# Mutating a minibinder against an aminotransferase domain protein

The target is an aminotransferase class I/classII domain-containing protein from Tengunoibacter tsumagoiensis.

Target sequence: MALADFIAEGHFTRHLRRMRLLYIERRNALIDALTQEMGDMLNIPVPEAGMHLMAWLPEGMSAHLASQQAAAYDLHIMPISQSRPSQRDGLLFGFASATPKELRAGVKTLAKALRKKRPEL

Starting binder sequence: SSEGYVPIDLRNPTPEEREEARKEGRKELEKYRKKYPDYNVELEIFLQENADGSTDMYVIIPVEEPQ

Structure prediction before any mutation:
């Protein structure tokens, strides 16, 4: 909600309120889709602030490779690699530019791709 | 193009450590906005409850090409 505290003209304030509602709707759609399709493999921390959603991948799964799969499905995903060897890689999802329908469809397709490419030790 | 930076991660932070991390995260955000003035730079903070009862805190700064 970074812009919510900005100086308000009537039109600007109504615009910010509308954008906040869209943010919540899209964030919730993404959370629900990821939980439904990949809840058994992803760990989705509670967002405190911001315009993205984090999902930690299973041990041994590369965020870089997973994000390459996502590029084929129009999901906005950024790979997050952590510096310590015991830490999981993650995917940071942007949801502000996609409708709930687009988010749900993209997550379903991503889930199919990631389940086919799950590494074996 | 786009990448995420994790300048801060904390294991089992106290409330005071969480607040310090938020303050440091805002300082890091300023640095990255100056370094990448043409990019979308934001501050993302996540708390993760682990199965062993521990909590991890992540401060992440996504740097994204403008859409």
């Amino acid at each position: 909600m970074a812009l919510a505290d900005f100086i308000a003209e009537g039109h600007f304030t109504r615009h910010l309120r509308r954008m906040r509602l869209l943010y919540i709707e899209r964030r919730n759609a993404l959370i629900d889709a990821l939980t439904q399709e990949m809840g058994d493999m992803l760990n989705i921390p509670v967002p405190e602030a911001g315009m993205h959603l984090m999902a930690w991948l299973p041990e041994g799964m590369s965020a870089h490779l997973a994000s390459q799969q996502a590029a084929a499905y129009d999901l906005h995903i950024m790979p997050i690699s952590q510096s310590r060897p015991s830490q999981r890689d993650g995917l940071l999802f942007g949801f502000a530019s996609a409708t709930p329908k687009e988010l749900r469809a993209g997550v379903k397709t991503l889930a199919k791709a990631l389940r086919k490419k799950r590494p074996e030790l | 193009s786009s990448e995420g930076y994790v300048p801060i991660d904390l294991r089992n932070p106290t409330p005071e450590e969480r607040e310090e991390a938020r303050k440091e995260g805002r300082k890091e955000l300023e640095k990255y906005r100056k370094k990448y003035p043409d990019y979308n730079v934001e501050l993302e903070i996540f708390l993760q409850e682990n199965a062993d009862g521990s909590t991890d805190m992540y401060v992440i700064i996504p740097v994204e090409e403008p859409q």

Nothing here was measured in a lab: every structure and the effect of every mutation were computed.

## 1. Glu44 to Tyr

The predicted affinity of the Glu44 to Tyr candidate came out about even with that of the template, the best design so far, which was therefore kept. On the binder's third strand, Glu44 had lain against the target's Gly50 and His52, hydrogen bonding to His52 and the Met51 backbone. Tyrosine held on to His52 alone. Elsewhere, binder Val6 gained contact with target Gln82, while binder Glu64 lost its bond to His52. These shifts may have cancelled out.

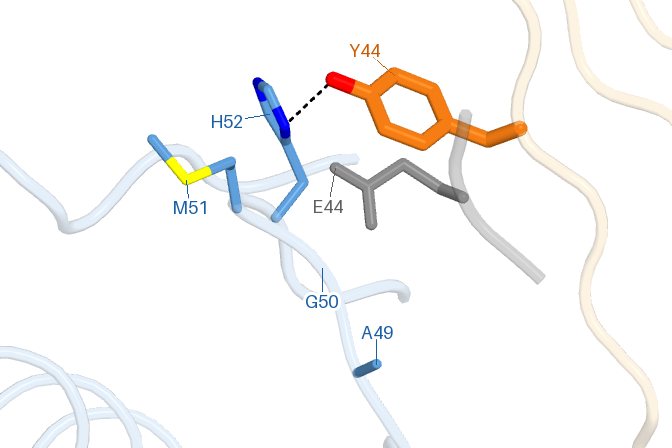
Glu44 to Tyr beside target Gly50, Met51 and His52, with the old side chain in gray, the new one in orange and target residues in blue. Each close-up shows one of several predicted models, with close polar atoms joined by dashes; some don't hold up in repeat predictions, and the text doesn't count them.

## 2. Gln67 to Asp

With Asp in place of Gln67, predicted binding stayed level, and the mutation was not kept. Both side chains only grazed the target's His76 from the binder's tail, so a shorter, charged residue probably had little to disturb.

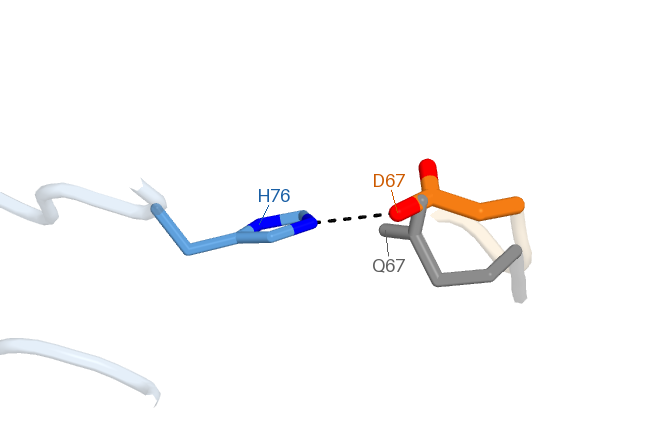
Gln67 to Asp near target His76.

## 3. Leu47 to Met and Ile60 to Glu

Mutated from Leu47 to Met and Ile60 to Glu, the binder was expected to bind less strongly, and both changes were dropped. Leu47, on the third strand, had made a backbone hydrogen bond with target Val46. Ile60, on the fourth, had brushed target Met54, Ile80 and Leu92. The candidate could not be placed reliably on the target. A carboxylate beside that hydrophobic patch could be costly, but neither mutation was tested alone.

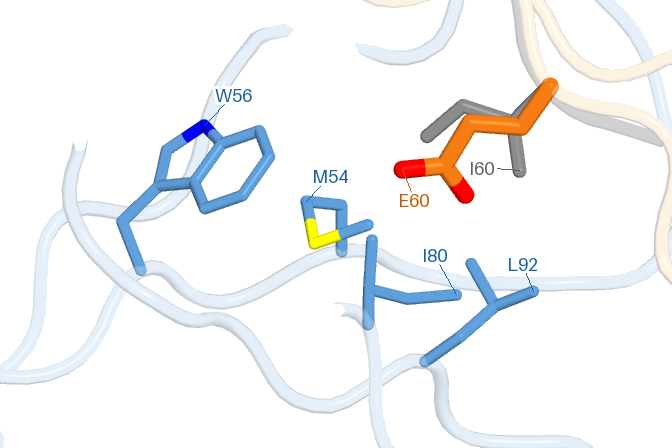
Ile60 to Glu, laid onto the template's pose, with target Met54, Ile80 and Leu92.

## 4. Ile45 to Arg

Introduced into the template, Ile45 to Arg produced a loss in predicted binding and was discarded. Ile45, on the third strand, had rested against the target's Glu48 and hydrogen bonded to it backbone to backbone. Arginine might seem a natural partner for glutamate, yet no dependable pose emerged. Isoleucine's branched side chain favors an extended strand and may have helped align the two backbones.

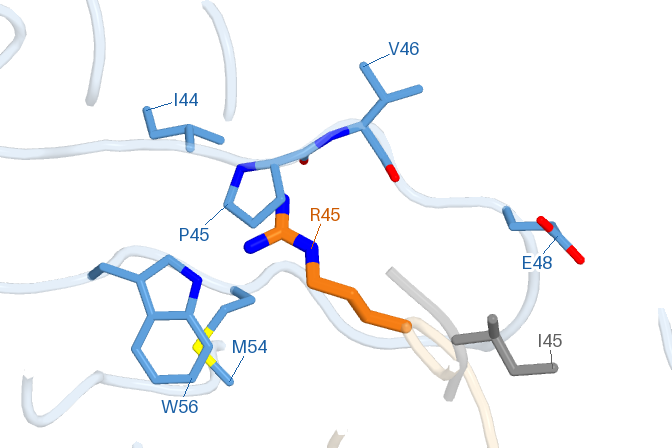
Ile45 to Arg, laid onto the template's pose, with target Pro45, Val46 and Glu48.

## 5. Tyr58 to Glu

As the prediction had it, Tyr58 to Glu made little difference to binding, and tyrosine stayed. This fourth-strand residue leaned on the target's Trp56, and glutamate did the same. In this template, that contact apparently did not require an aromatic ring.

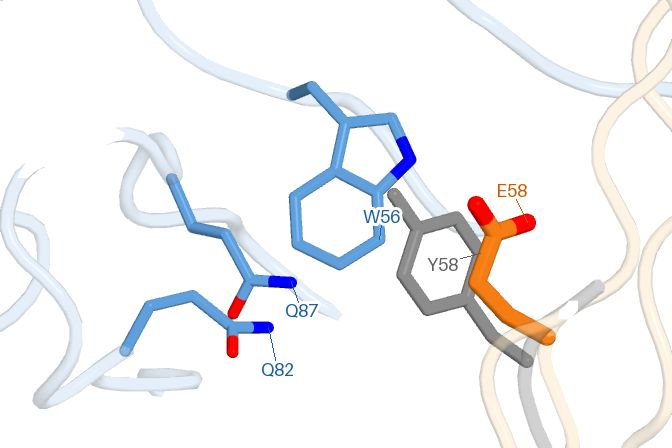
Tyr58 to Glu with target Trp56, Gln82 and Gln87.

## 6. Ser2 to Thr

The computed affinity of the Ser2 to Thr candidate roughly matched the template's, so serine remained. From the binder's N-terminal loop, Ser2 had just reached target Met78. Threonine, larger by a methyl group, also skimmed Pro79, but both contacts were probably too light to matter.

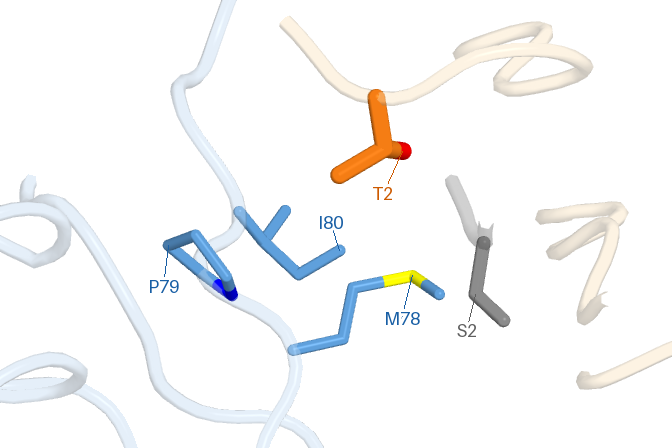
Ser2 to Thr, with the old binder laid onto the new pose, near target Met78 and Pro79.

## 7. Phe46 to Tyr

With Phe46 changed to Tyr, predicted binding rose, and the candidate became the template. Phe46 had projected from the third strand into a hydrophobic site formed by target Pro45, Pro47, Leu53, Met54 and Leu92. Tyrosine kept the packing against both prolines and Met54, and added hydrogen bonds to the backbone of His52 and Met54. Its hydroxyl probably satisfied polar groups that phenylalanine could not.

Farther away, binder Ser2 settled against target Met78, Val6 met Gln82, and Gly4 formed a backbone bond with Pro79. The backbone bond from binder Ile45 to target Glu48 was lost.

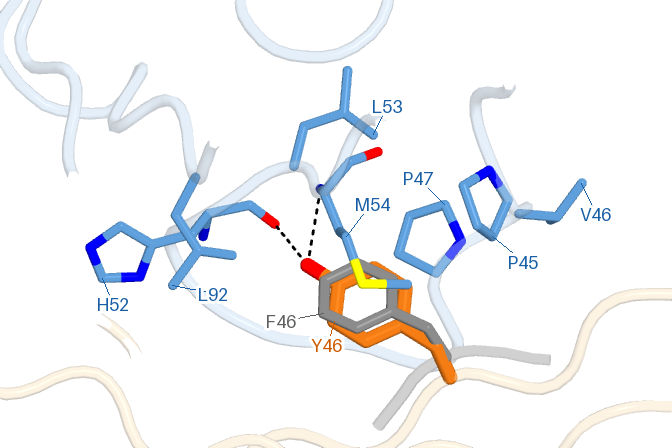
Phe46 to Tyr among target Pro45, Pro47, His52, Leu53, Met54 and Leu92.

## 8. Glu3 to Val and Tyr58 to Met

Given both Glu3 to Val and Tyr58 to Met, the binder was predicted to bind far less strongly, and neither mutation was kept. Glu3, on the first strand, had touched target Pro79 and hydrogen bonded to Ser81. Tyr58 by now covered target Met54 as well as Trp56. The candidate's placement was too uncertain to read. Valine cannot make glutamate's side-chain hydrogen bond and methionine lacks tyrosine's flat face, but their effects could not be separated.

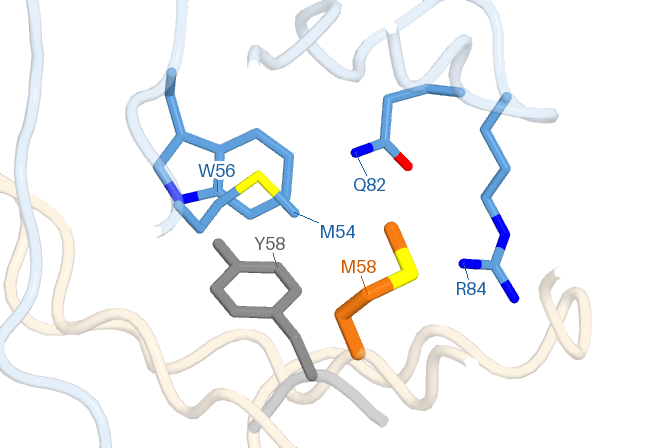
Tyr58 to Met with target Met54 and Trp56.

## 9. Glu3 to Tyr and Pro62 to Val

Together, Glu3 to Tyr and Pro62 to Val produced a gain in predicted binding, and both entered the template. Tyr3 gave up the hydrogen bond to target Ser81 and only brushed Met78, Pro79 and Ser81, so that bond was evidently dispensable here. On the fourth strand, Val62 kept proline's contacts with target His52 and Leu92 and also reached Met78.

Binder Ile45 and Leu47 recovered their backbone bonds to target Glu48 and Val46, and Tyr46 nestled against Leu53. Valine suits a strand better than proline and may have steadied the sheet, though the gain can be credited only to the pair.

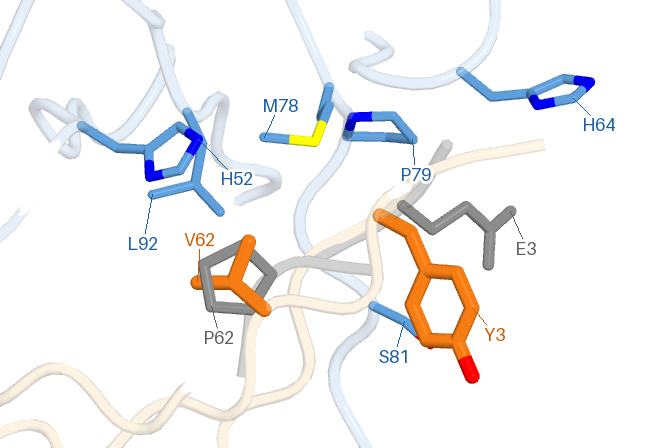
Pro62 to Val and Glu3 to Tyr with target His52, Met78, Pro79, Ser81 and Leu92.

## 10. Tyr58 to Gln

By the prediction, Tyr58 to Gln was a large loss for binding, and it was set aside. In this template the ring spanned target Pro45, Met54 and Trp56, and the glutamine candidate had no trustworthy pose. The similarly sized glutamate had been tolerated earlier, when Tyr58 rested on Trp56 alone. The ring may have become more important as its packing broadened.

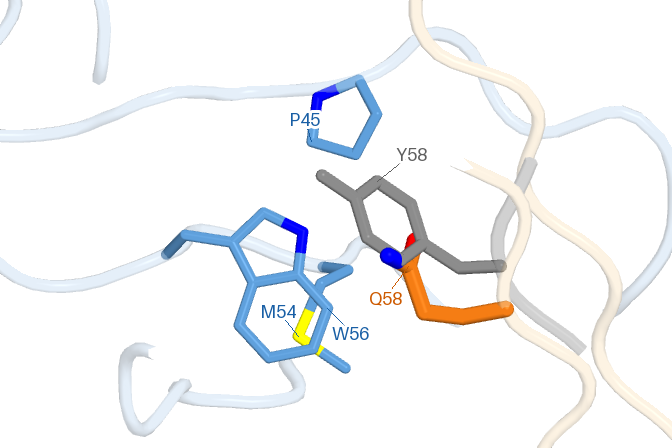
Tyr58 to Gln with target Pro45, Met54 and Trp56.

## 11. Ile45 to Lys

The modelled affinity of the Ile45 to Lys candidate came out far behind the template's, so isoleucine stayed. Lysine made no lasting contact with the target, giving up both the packing and the backbone bond at Glu48. The salt bridge from Arg22, on the binder's helix, to target Glu48 also disappeared. As with arginine, a long, positive side chain seemed a poor substitute for a compact one that supports the strand.

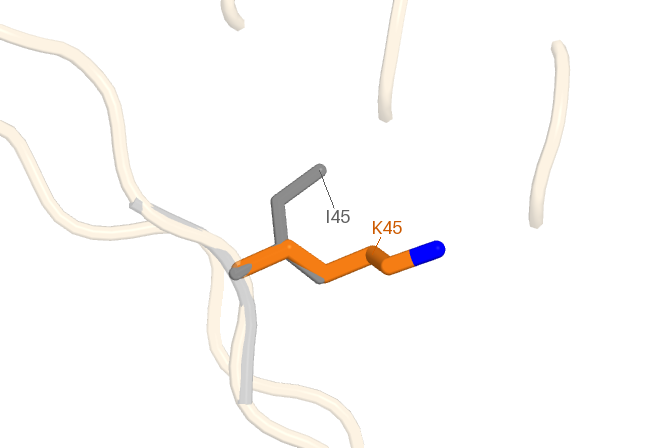
Ile45 to Lys, with the old binder laid onto the new pose and no target residue close enough to draw.

## 12. Leu47 to Tyr

With Tyr replacing Leu47, computed binding rose, and this candidate became the template. Old and new residues made the same backbone bond to target Val46. Next door, binder Tyr46 regained a bond to the target's Met54 backbone that had lapsed, while binder Asp9 lost its packing against target Arg84. The new ring made no target contact of its own, so its benefit was probably indirect, perhaps through the positioning of the third strand.

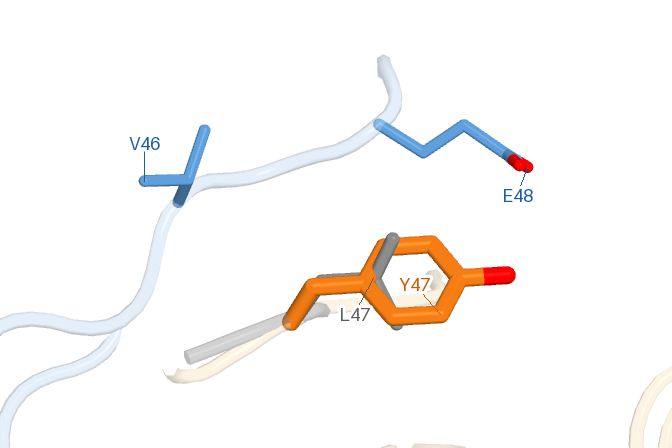
Leu47 to Tyr near target Val46 and Glu48.

## 13. Tyr47 to Val

Mutated from Tyr47 to Val, the binder was expected to hold the target less strongly, and tyrosine was retained. Valine preserved the backbone bond to target Val46 and even added contact with Glu48. However, binder Tyr46 lost its packing on target Val46 and its bond to the Met54 backbone. This supported the inference that position 47 mattered through its neighbor.

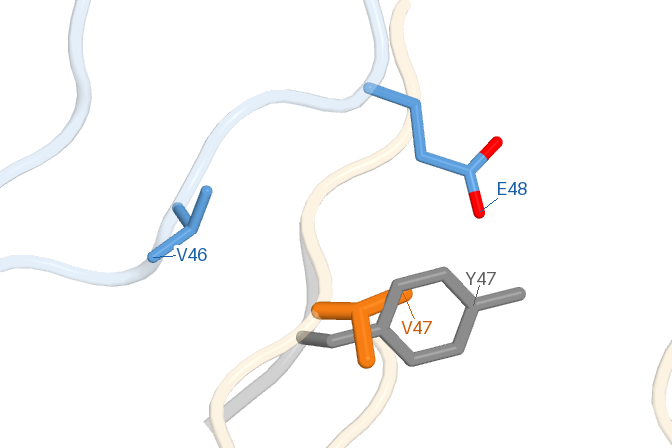
Tyr47 to Val near target Val46 and Glu48.

## 14. Glu42 to Arg

Introduced into the template, Glu42 to Arg produced a large loss in predicted binding and was not carried forward. Glu42, on the third strand, had no persistent contact with the target, yet the arginine candidate could not be positioned with confidence. The contacts did not explain this result, though reversing a charge could have disturbed the binder itself.

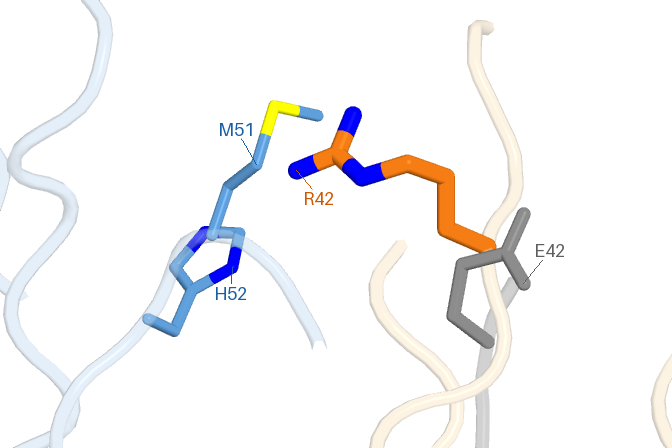
Glu42 to Arg near target Met51 and His52.

## 15. Gln48 to Ile

In the prediction, Gln48 to Ile was a severe setback for binding, so glutamine stayed. From the third strand, Gln48 had hydrogen bonded to target Asn43 and lain against Pro45. No reliable complex emerged with isoleucine. Its side chain can pack but cannot hydrogen bond, which suggested that the polar link mattered.

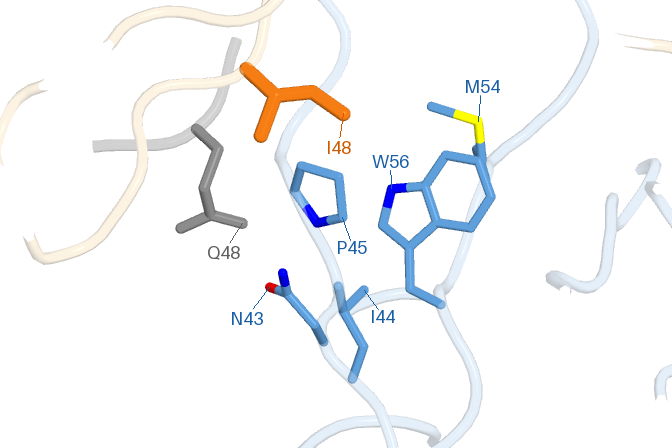
Gln48 to Ile with target Asn43 and Pro45.

## 16. Ile45 to Thr and Tyr58 to Arg

The predicted affinity of the candidate carrying Ile45 to Thr and Tyr58 to Arg came out far behind, leaving the template unchanged. Thr45 only skimmed target Pro47 and Glu48 and lacked isoleucine's backbone bond. Arg58 stayed on target Trp56 and hydrogen bonded to Gln87 and the Arg88 backbone, but left Pro45 and Met54.

Binder Gln48 gained packing on target Asn43 and Trp56. Meanwhile, binder Gly4 and Tyr47 lost their backbone bonds to target Pro79 and Val46, and Tyr46 came away from Val46. The new contacts apparently could not offset the weakened backbone pairing, although neither mutation could be singled out.

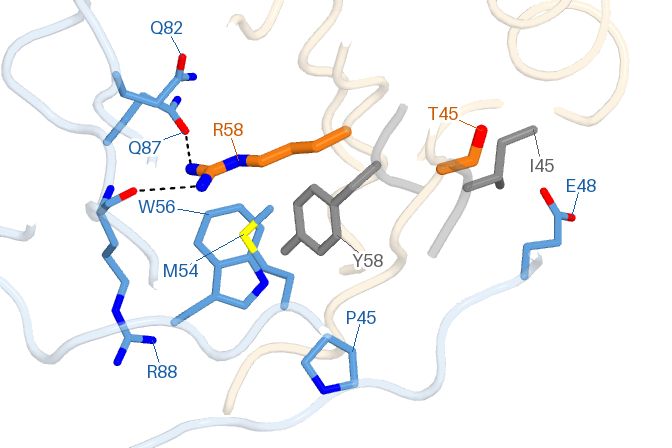
Tyr58 to Arg and Ile45 to Thr with target Pro45, Glu48, Met54, Trp56, Gln87 and Arg88.

## The final design

Candidate 12 was the best overall, carrying Glu3 to Tyr, Phe46 to Tyr, Leu47 to Tyr and Pro62 to Val. It was predicted to bind far better than the starting design, with a confidently modelled interface.

Final binder sequence: SSYGYVPIDLRNPTPEEREEARKEGRKELEKYRKKYPDYNVELEIYYQENADGSTDMYVIIVVEEPQ

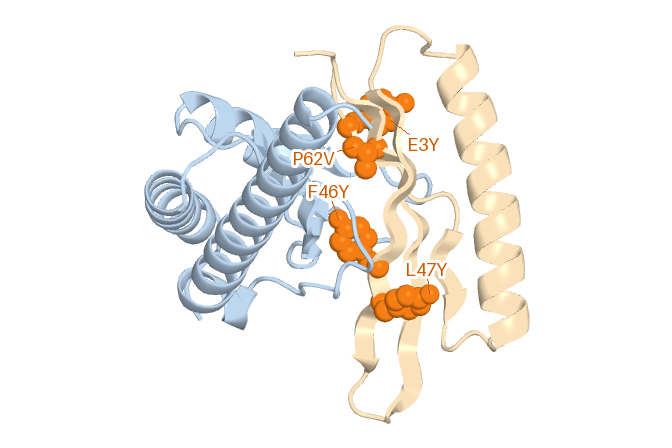
The whole final complex, with the target in pale blue, the binder in pale orange and the side chains that differ from the start as orange spheres.

## What this target wants from a binder

The predictions favor a binder whose third strand pairs with the target's loop, with binder positions 45 and 47 bonding to the backbone of Glu48 and Val46. Position 46 is best served by tyrosine, which packs among target Pro45, Pro47, Leu53 and Met54 while bonding to the backbone of His52 and Met54. Isoleucine is favored at 45, tyrosine at 47, and glutamine at 48, facing target Asn43.

On the fourth strand, the predictions favor Tyr58 across target Pro45, Met54 and Trp56. Ile60 and Val62 extend the hydrophobic packing over target Met54, Met78 and Leu92, though neither position was varied alone. Around this core, binder Gly4 pairs with the backbone of target Pro79 and Ser81, Arg22 forms a salt bridge with Glu48, and Glu44 and Glu64 bond to His52. The modest changes tried at binder positions 2 and 67 made little difference.

The predictions argue against arginine or lysine at binder position 45, arginine at 42, valine at 47, isoleucine at 48, and removing the ring at 58 once it is broadly packed. They also caution against adding contacts at the expense of the backbone pairing or the fit of Tyr46.